Designing a minibinder for a Lactobacillaceae Tat pathway signal sequence domain protein

The target is a Tat pathway signal sequence domain protein from Lactobacillaceae, or possibly one domain of it.

Target sequence: MTLKNSLLIGTTALALGMVSGVSKPVNGQAATFSHYIRSHVWIRTTDGTQGGYHDKTTFTNRTATVRDKYLGTQVWRFYNLRKTNSRTYYANFRTINHGKKYPVKIQLRSKNTIWLVHKHFWHLKGNYTGNSNFGAVIFKRA

Starting binder sequence: MLSEEVKELIEELKKKARDNGLFVSIDIEEKDDYVKIYFNFSLPDNPSPFVRAEFKVPKNEKAIIELLKKLIKAFD

Co-folded model of the target and the binder:
Amino acid sequence: MTLKNSLLIGTTALALGMVSGVSKPVNGQAATFSHYIRSHVWIRTTDGTQGGYHDKTTFTNRTATVRDKYLGTQVWRFYNLRKTNSRTYYANFRTINHGKKYPVKIQLRSKNTIWLVHKHFWHLKGNYTGNSNFGAVIFKRA
Amino acid sequence: MLSEEVKELIEELKKKARDNGLFVSIDIEEKDDYVKIYFNFSLPDNPSPFVRAEFKVPKNEKAIIELLKKLIKAFD
Repeated sequence: MTLKNSLLIGTTALALGMVSGVSKPVNGQAATFSHYIRSHVWIRTTDGTQGGYHDKTTFTNRTATVRDKYLGTQVWRFYNLRKTNSRTYYANFRTINHGKKYPVKIQLRSKNTIWLVHKHFWHLKGNYTGNSNFGAVIFKRA
Repeated sequence: MLSEEVKELIEELKKKARDNGLFVSIDIEEKDDYVKIYFNFSLPDNPSPFVRAEFKVPKNEKAIIELLKKLIKAFD
């Protein structure tokens, strides 16, 4: 990945941005999940009264394979995956084949924690117990 | 074991979630010193929980009501 400024990006699309005024595409940085994310196994830690799910999850360039104990393995597909900084991605994702796409934010919150957050929860804060993760699907590094 | 006010707030939260394209179910685990409340949000086309939000609240109804009101307001 090259994080060059607009002058170093020689693609035709970025050159056109300079003609109409200096701007970078806010949502135009196509991406794949980082090597760090893809090289580790993650555990979905969002536990429930149904026996505490421990869903092993692996990421590829634009997918997450979530091994749901009760509903079987799901492949979540991330479309229009784009990176806004070293820790944060946005995408539209599907959780079932031919299903609806939903806008999500994916954040590497720490070396051991990924949050996946639906658009309606992007600004929400849980605060009753200090470490509330309201609205996030949480993956912990295995 | 839930008061009528808590039940009404839960129904309001379910309605707010549905209006925003999410289904929610709620699980409550009572512990010795606190209550764990899980909010399971799912996408309409996938019954597997998509988002599972976990809260530890004091063992009192006021804390549960305050949490529910904050969650409802978050959909505004």

All structures and binding outcomes here come from computed models of the complex, and none is measured.

Problem: Should L43K, in a binder loop, be considered a gain-of-binding variant?

Solution: No, it is predicted to lose binding. L43 rests against the target's F93 and Y102, and with lysine the model finds no reliable docking arrangement. This aromatic patch probably accepts a hydrocarbon side chain more readily than a charged one. We keep leucine.

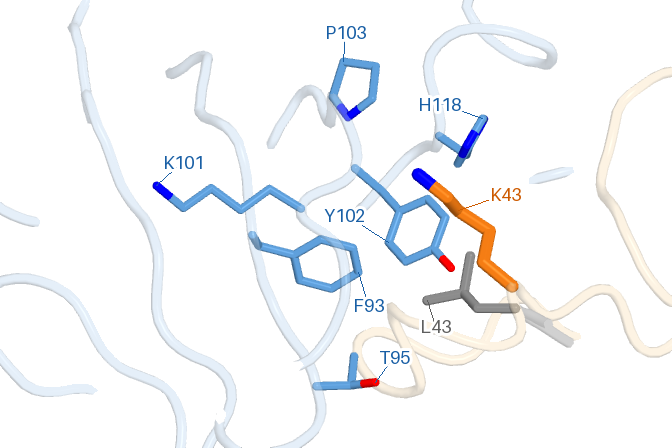
L43K is laid onto the earlier pose near target F93 and Y102, with the old side chain gray, the new one orange and target residues blue. Here and below, any dashes link polar atoms that lie close in one sampled model; the text goes by what most predictions agree on, which may be fewer bonds.

Problem: Is D27M/F41R, in the binder's first and second strands, better, worse or the same as the parent sequence for binding?

Solution: Worse, by prediction. D27 has no lasting target contact, while F41 lies against the target's F121 and F134. The variant cannot be placed with confidence. Arginine may suit those rings poorly, but neither edit is tested alone, and both are dropped.

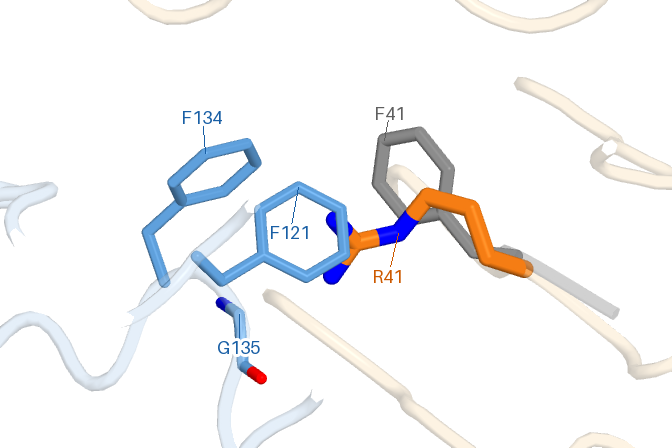
F41R is laid onto the earlier pose beside target F121, F134 and G135.

Problem: Say what F50L, in the binder's third strand, does to the interaction.

Solution: Nothing notable; the predicted interaction holds. Phenylalanine touches the target's F93, L116, H118 and V137, whereas leucine touches W76, F93 and V137. The binder shifts, gaining contacts with target Q50 and Y53 and losing some with F121, L124 and F134. These changes may cancel out, and F50 stays.

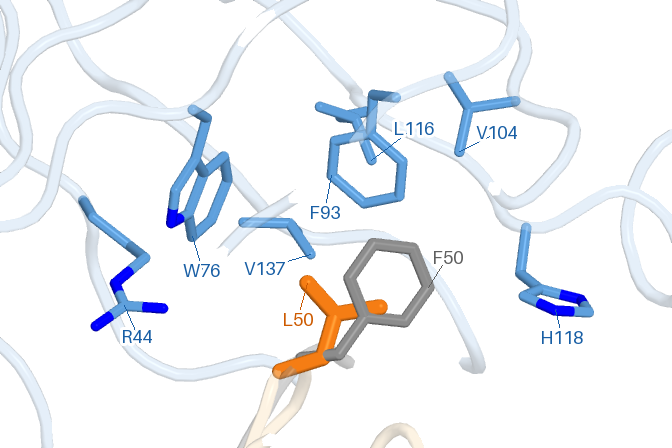
F50L is shown with target W76, F93, L116, H118 and V137.

Problem: The binder loop edit P49V would impair recognition of the target. True?

Solution: Not true; recognition is expected to improve. Proline only grazes the target's R44, but valine settles against W76 and T95. The added nonpolar contact seems to outweigh a lost hydrogen bond between binder S48 and target D68. P49V enters the parent sequence.

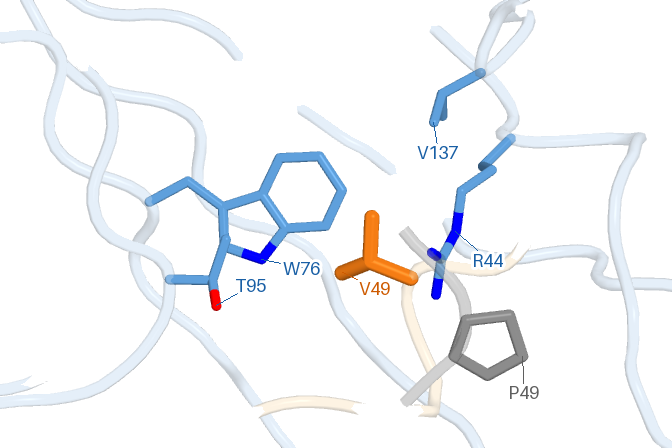
P49V is shown with target R44, W76 and T95.

Problem: Does F55L, in the binder's third strand, enhance binding?

Solution: No, modelled binding is essentially unaltered. Phenylalanine meets the target's Y128 and F134. Leucine keeps only F134, which binder F39 now also touches. An aromatic ring appears dispensable here, but the edit brings no advantage and is left out.

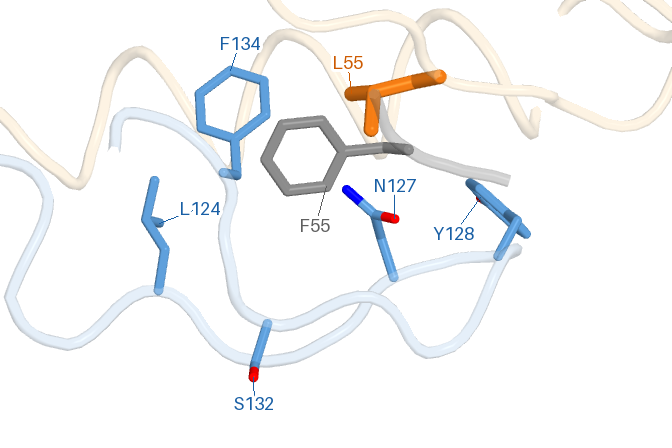
F55L is shown with target Y128 and F134.

Problem: Pick the right word for binding after V51S, in the binder's third strand: stronger or weaker?

Solution: Stronger, in the model. Valine lies along the target's G135, A136 and V137, while serine donates or accepts a hydrogen bond at the A136 backbone. A small hydroxyl side chain plausibly suits a spot where backbone groups are within reach. V51S is carried forward.

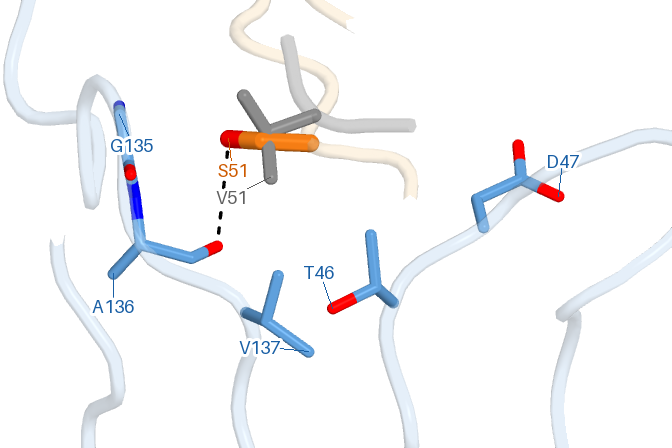
V51S is shown with target G135, A136 and V137.

Problem: Should A53N, further along that strand, be considered a gain-of-binding variant?

Solution: No, the prediction is neutral. Asparagine preserves alanine's contact with target F134 and adds a hydrogen bond to the G135 backbone, while binder R52 reaches target Q50. The new bond may only repay the cost of taking an amide out of water. Alanine remains.

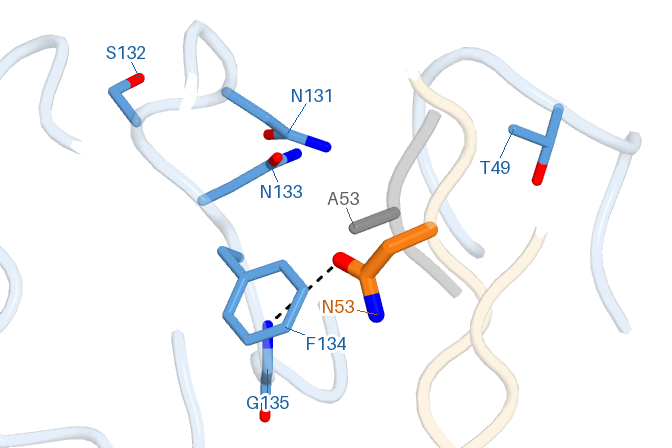
A53N is shown with target F134 and G135.

Problem: Is F50L/R52A, both in the binder's third strand, better, worse or the same as the parent sequence?

Solution: Worse, as computed. F50, which by now sits against the target's D47 and G48, becomes a leucine touching Y53. R52 forms a salt bridge with target D47, whereas alanine merely brushes T46. Losing the charge pair is a likely cause, but the earlier neutral F50L has different surroundings, so it cannot settle the matter. Neither edit is kept.

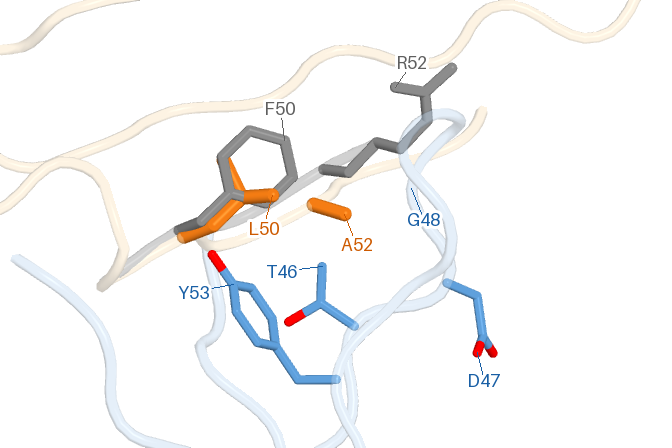
F50L/R52A is shown with target T46, D47, G48 and Y53.

Problem: Say what L71M, in the binder's second helix, does to the interaction.

Solution: Very little; the interaction is expected to hold. Leucine touches the target's F134, while the more flexible methionine finds no consistent partner. Binder S51 also loses its bond to target A136, which suggests that neither contact is essential. We retain L71.

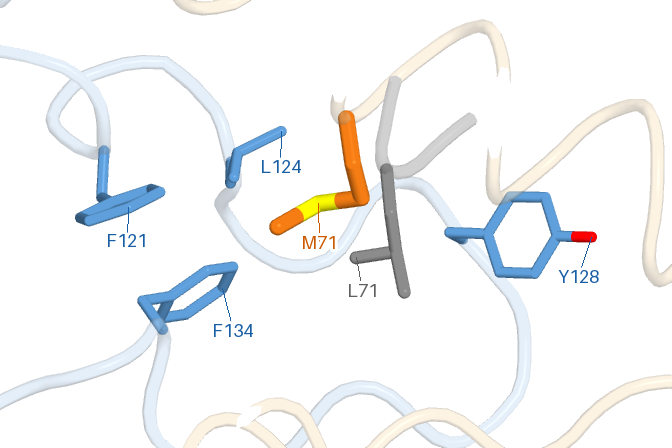
L71M is shown with target F121, L124 and F134.

Problem: The binder loop edit L22E would impair recognition. True?

Solution: Not true; predicted recognition stays steady. Leucine contacts the target's H118 and F121, while glutamate turns to H120 and hydrogen-bonds with it. Binder F41 gains contact with both histidines, N20 leaves H120, and the S51 bond to target A136 disappears. The exchange looks roughly even, and L22 stays.

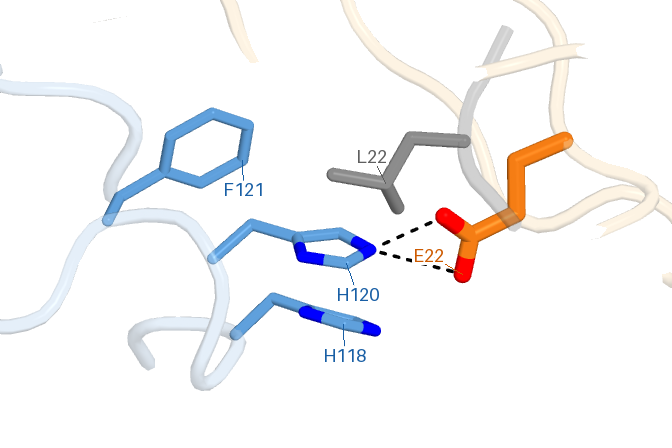
L22E is shown with target H118, H120 and F121.

Problem: Does G21D, in the same loop, enhance binding?

Solution: Yes, it is predicted to enhance binding. Glycine hardly reaches the target's K100 and Y102, but aspartate lies against K100 and forms a salt bridge with it. The backbones of binder R52 and A74 also gain hydrogen bonds to target N133 and H120, respectively. Matching the lysine's charge is the likeliest benefit, and G21D joins the parent sequence.

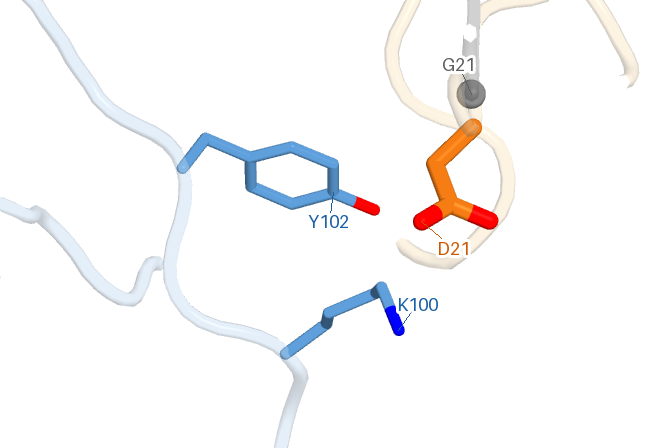
G21D is shown with target K100 and Y102.

Problem: With D21 in place, does the strand edit A53N make binding stronger or weaker?

Solution: Neither; the predictions are about equal. Asparagine again keeps target F134 and bonds to the G135 backbone. This time binder S51 loses its own bond to G135, and R52 loses its bond to target N133. Hydrogen bonds seem to be traded with no net benefit, so A53 remains.

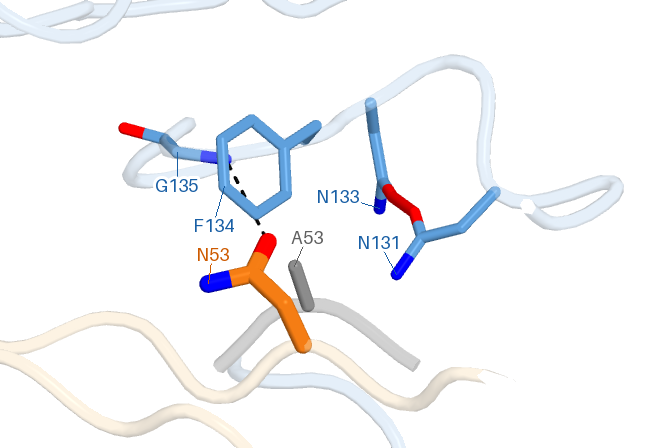
A53N is shown with target N133, F134 and G135.

Problem: Should the binder loop edit V49L be considered a gain-of-binding variant?

Solution: No, it shows a large predicted loss. Leucine keeps valine's contacts with target W76 and T95 and extends to F93 and V137. However, the hydrogen bonds from binder N46 to target Q74 and from the A74 backbone to target H120 disappear. The longer side chain may overfill the site and unsettle the fit, so touching more residues need not help. Valine stays.

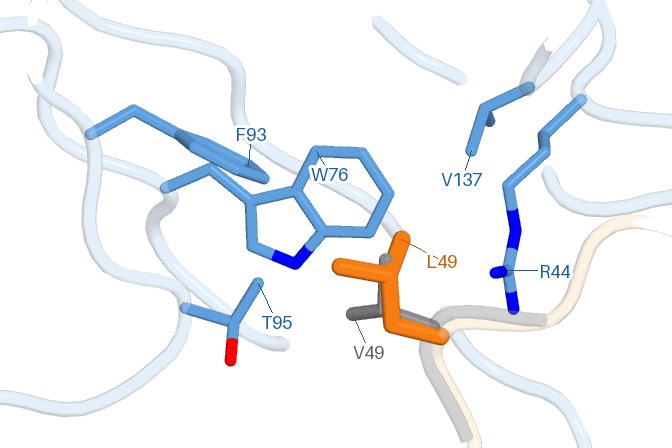
V49L is shown with target W76, F93, T95 and V137.

Problem: Is F75Y, in the binder's second helix, better, worse or the same as the parent sequence?

Solution: Worse, according to the model. Phenylalanine rests against the target's H120 and F121. Tyrosine hydrogen-bonds to H120 but leaves F121, as does binder F39, and the S51 bond to target A136 is lost. The hydroxyl may draw the ring out of a better nonpolar fit, despite some new contacts elsewhere. We keep F75.

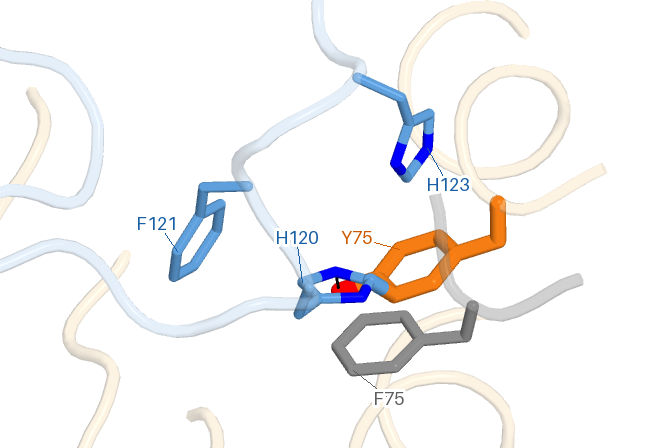
F75Y is shown with target H120 and F121.

Problem: Say what F41Q/F55V, in the binder's second and third strands, does to the interaction.

Solution: It tightens the modelled interaction. F41 contacts the target's F121 and G135, while glutamine only skims these and H118. F55 by now touches only target F134, whereas valine reaches Y128 as well. Binder F39 gains target F134 and S51 nestles against A136 and V137, although N20, L22 and N46 each give up an interaction. Smaller side chains may let the sheet seat better, but neither edit can take the credit alone. Both are carried forward.

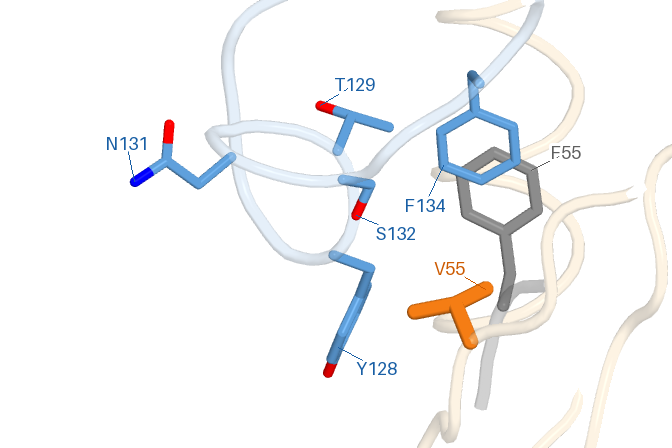
F55V is shown with target Y128 and F134.

Problem: The binder loop edit S48R would impair recognition. True?

Solution: Not true; computed recognition is about the same. Serine hydrogen-bonds to target Q74 and, through its backbone, to R44 and Y53. Arginine keeps the R44 bond, lies against Y53, L71 and Q74, bonds to the L71 and G72 backbones, and forms a salt bridge with D55, all on the target. It also brings positive charge close to R44, which may offset those gains. S48 remains.

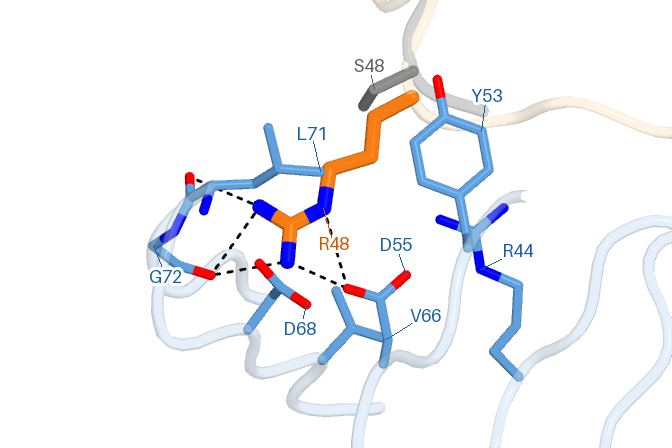
S48R is shown with target R44, Y53, D55, L71 and G72.

The best design overall carries G21D/F41Q/P49V/V51S/F55V. It is predicted to bind far better than the starting design, with a confidently modelled interface.

Final binder sequence: MLSEEVKELIEELKKKARDNDLFVSIDIEEKDDYVKIYFNQSLPDNPSVFSRAEVKVPKNEKAIIELLKKLIKAFD

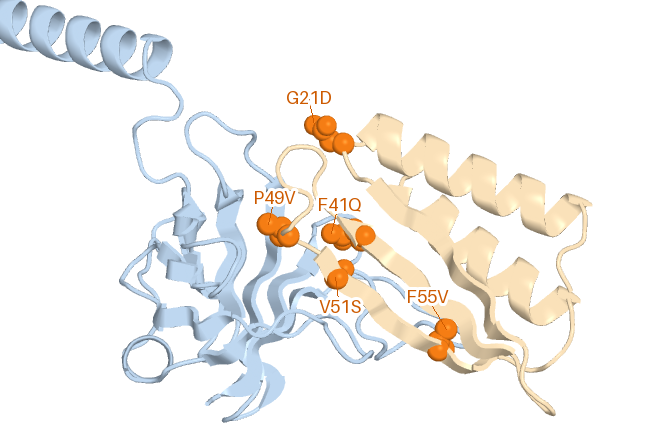
The whole final complex is shown with the target pale blue, the binder pale orange and the side chains that differ from the start as orange spheres.

What does this target want? The predictions favor well-fitted nonpolar side chains against its aromatic patches: binder L43 at F93 and Y102, V49 at W76 and T95, and F75 at H120 and F121. Binder F39, A53, V55 and L67 gather around target F134, with V55 also reaching Y128. Position 51 favors serine over valine beside the target's G135 to V137, though its hydrogen bond comes and goes, and Q41 is supported only in company with V55.

The models also favor complementary charges, with binder D21 facing target K100 and, less certainly, R52 facing D47. Binder D45 and N46 supply hydrogen bonds to target K100, Y102, Q74 and T95, although no variant tests them. The predictions argue against lysine at binder position 43, leucine at 49, tyrosine at 75, and the pairs D27M/F41R and F50L/R52A. New polar contacts at positions 22, 48 and 53 bring no expected gain, so judge each added contact together with what it displaces.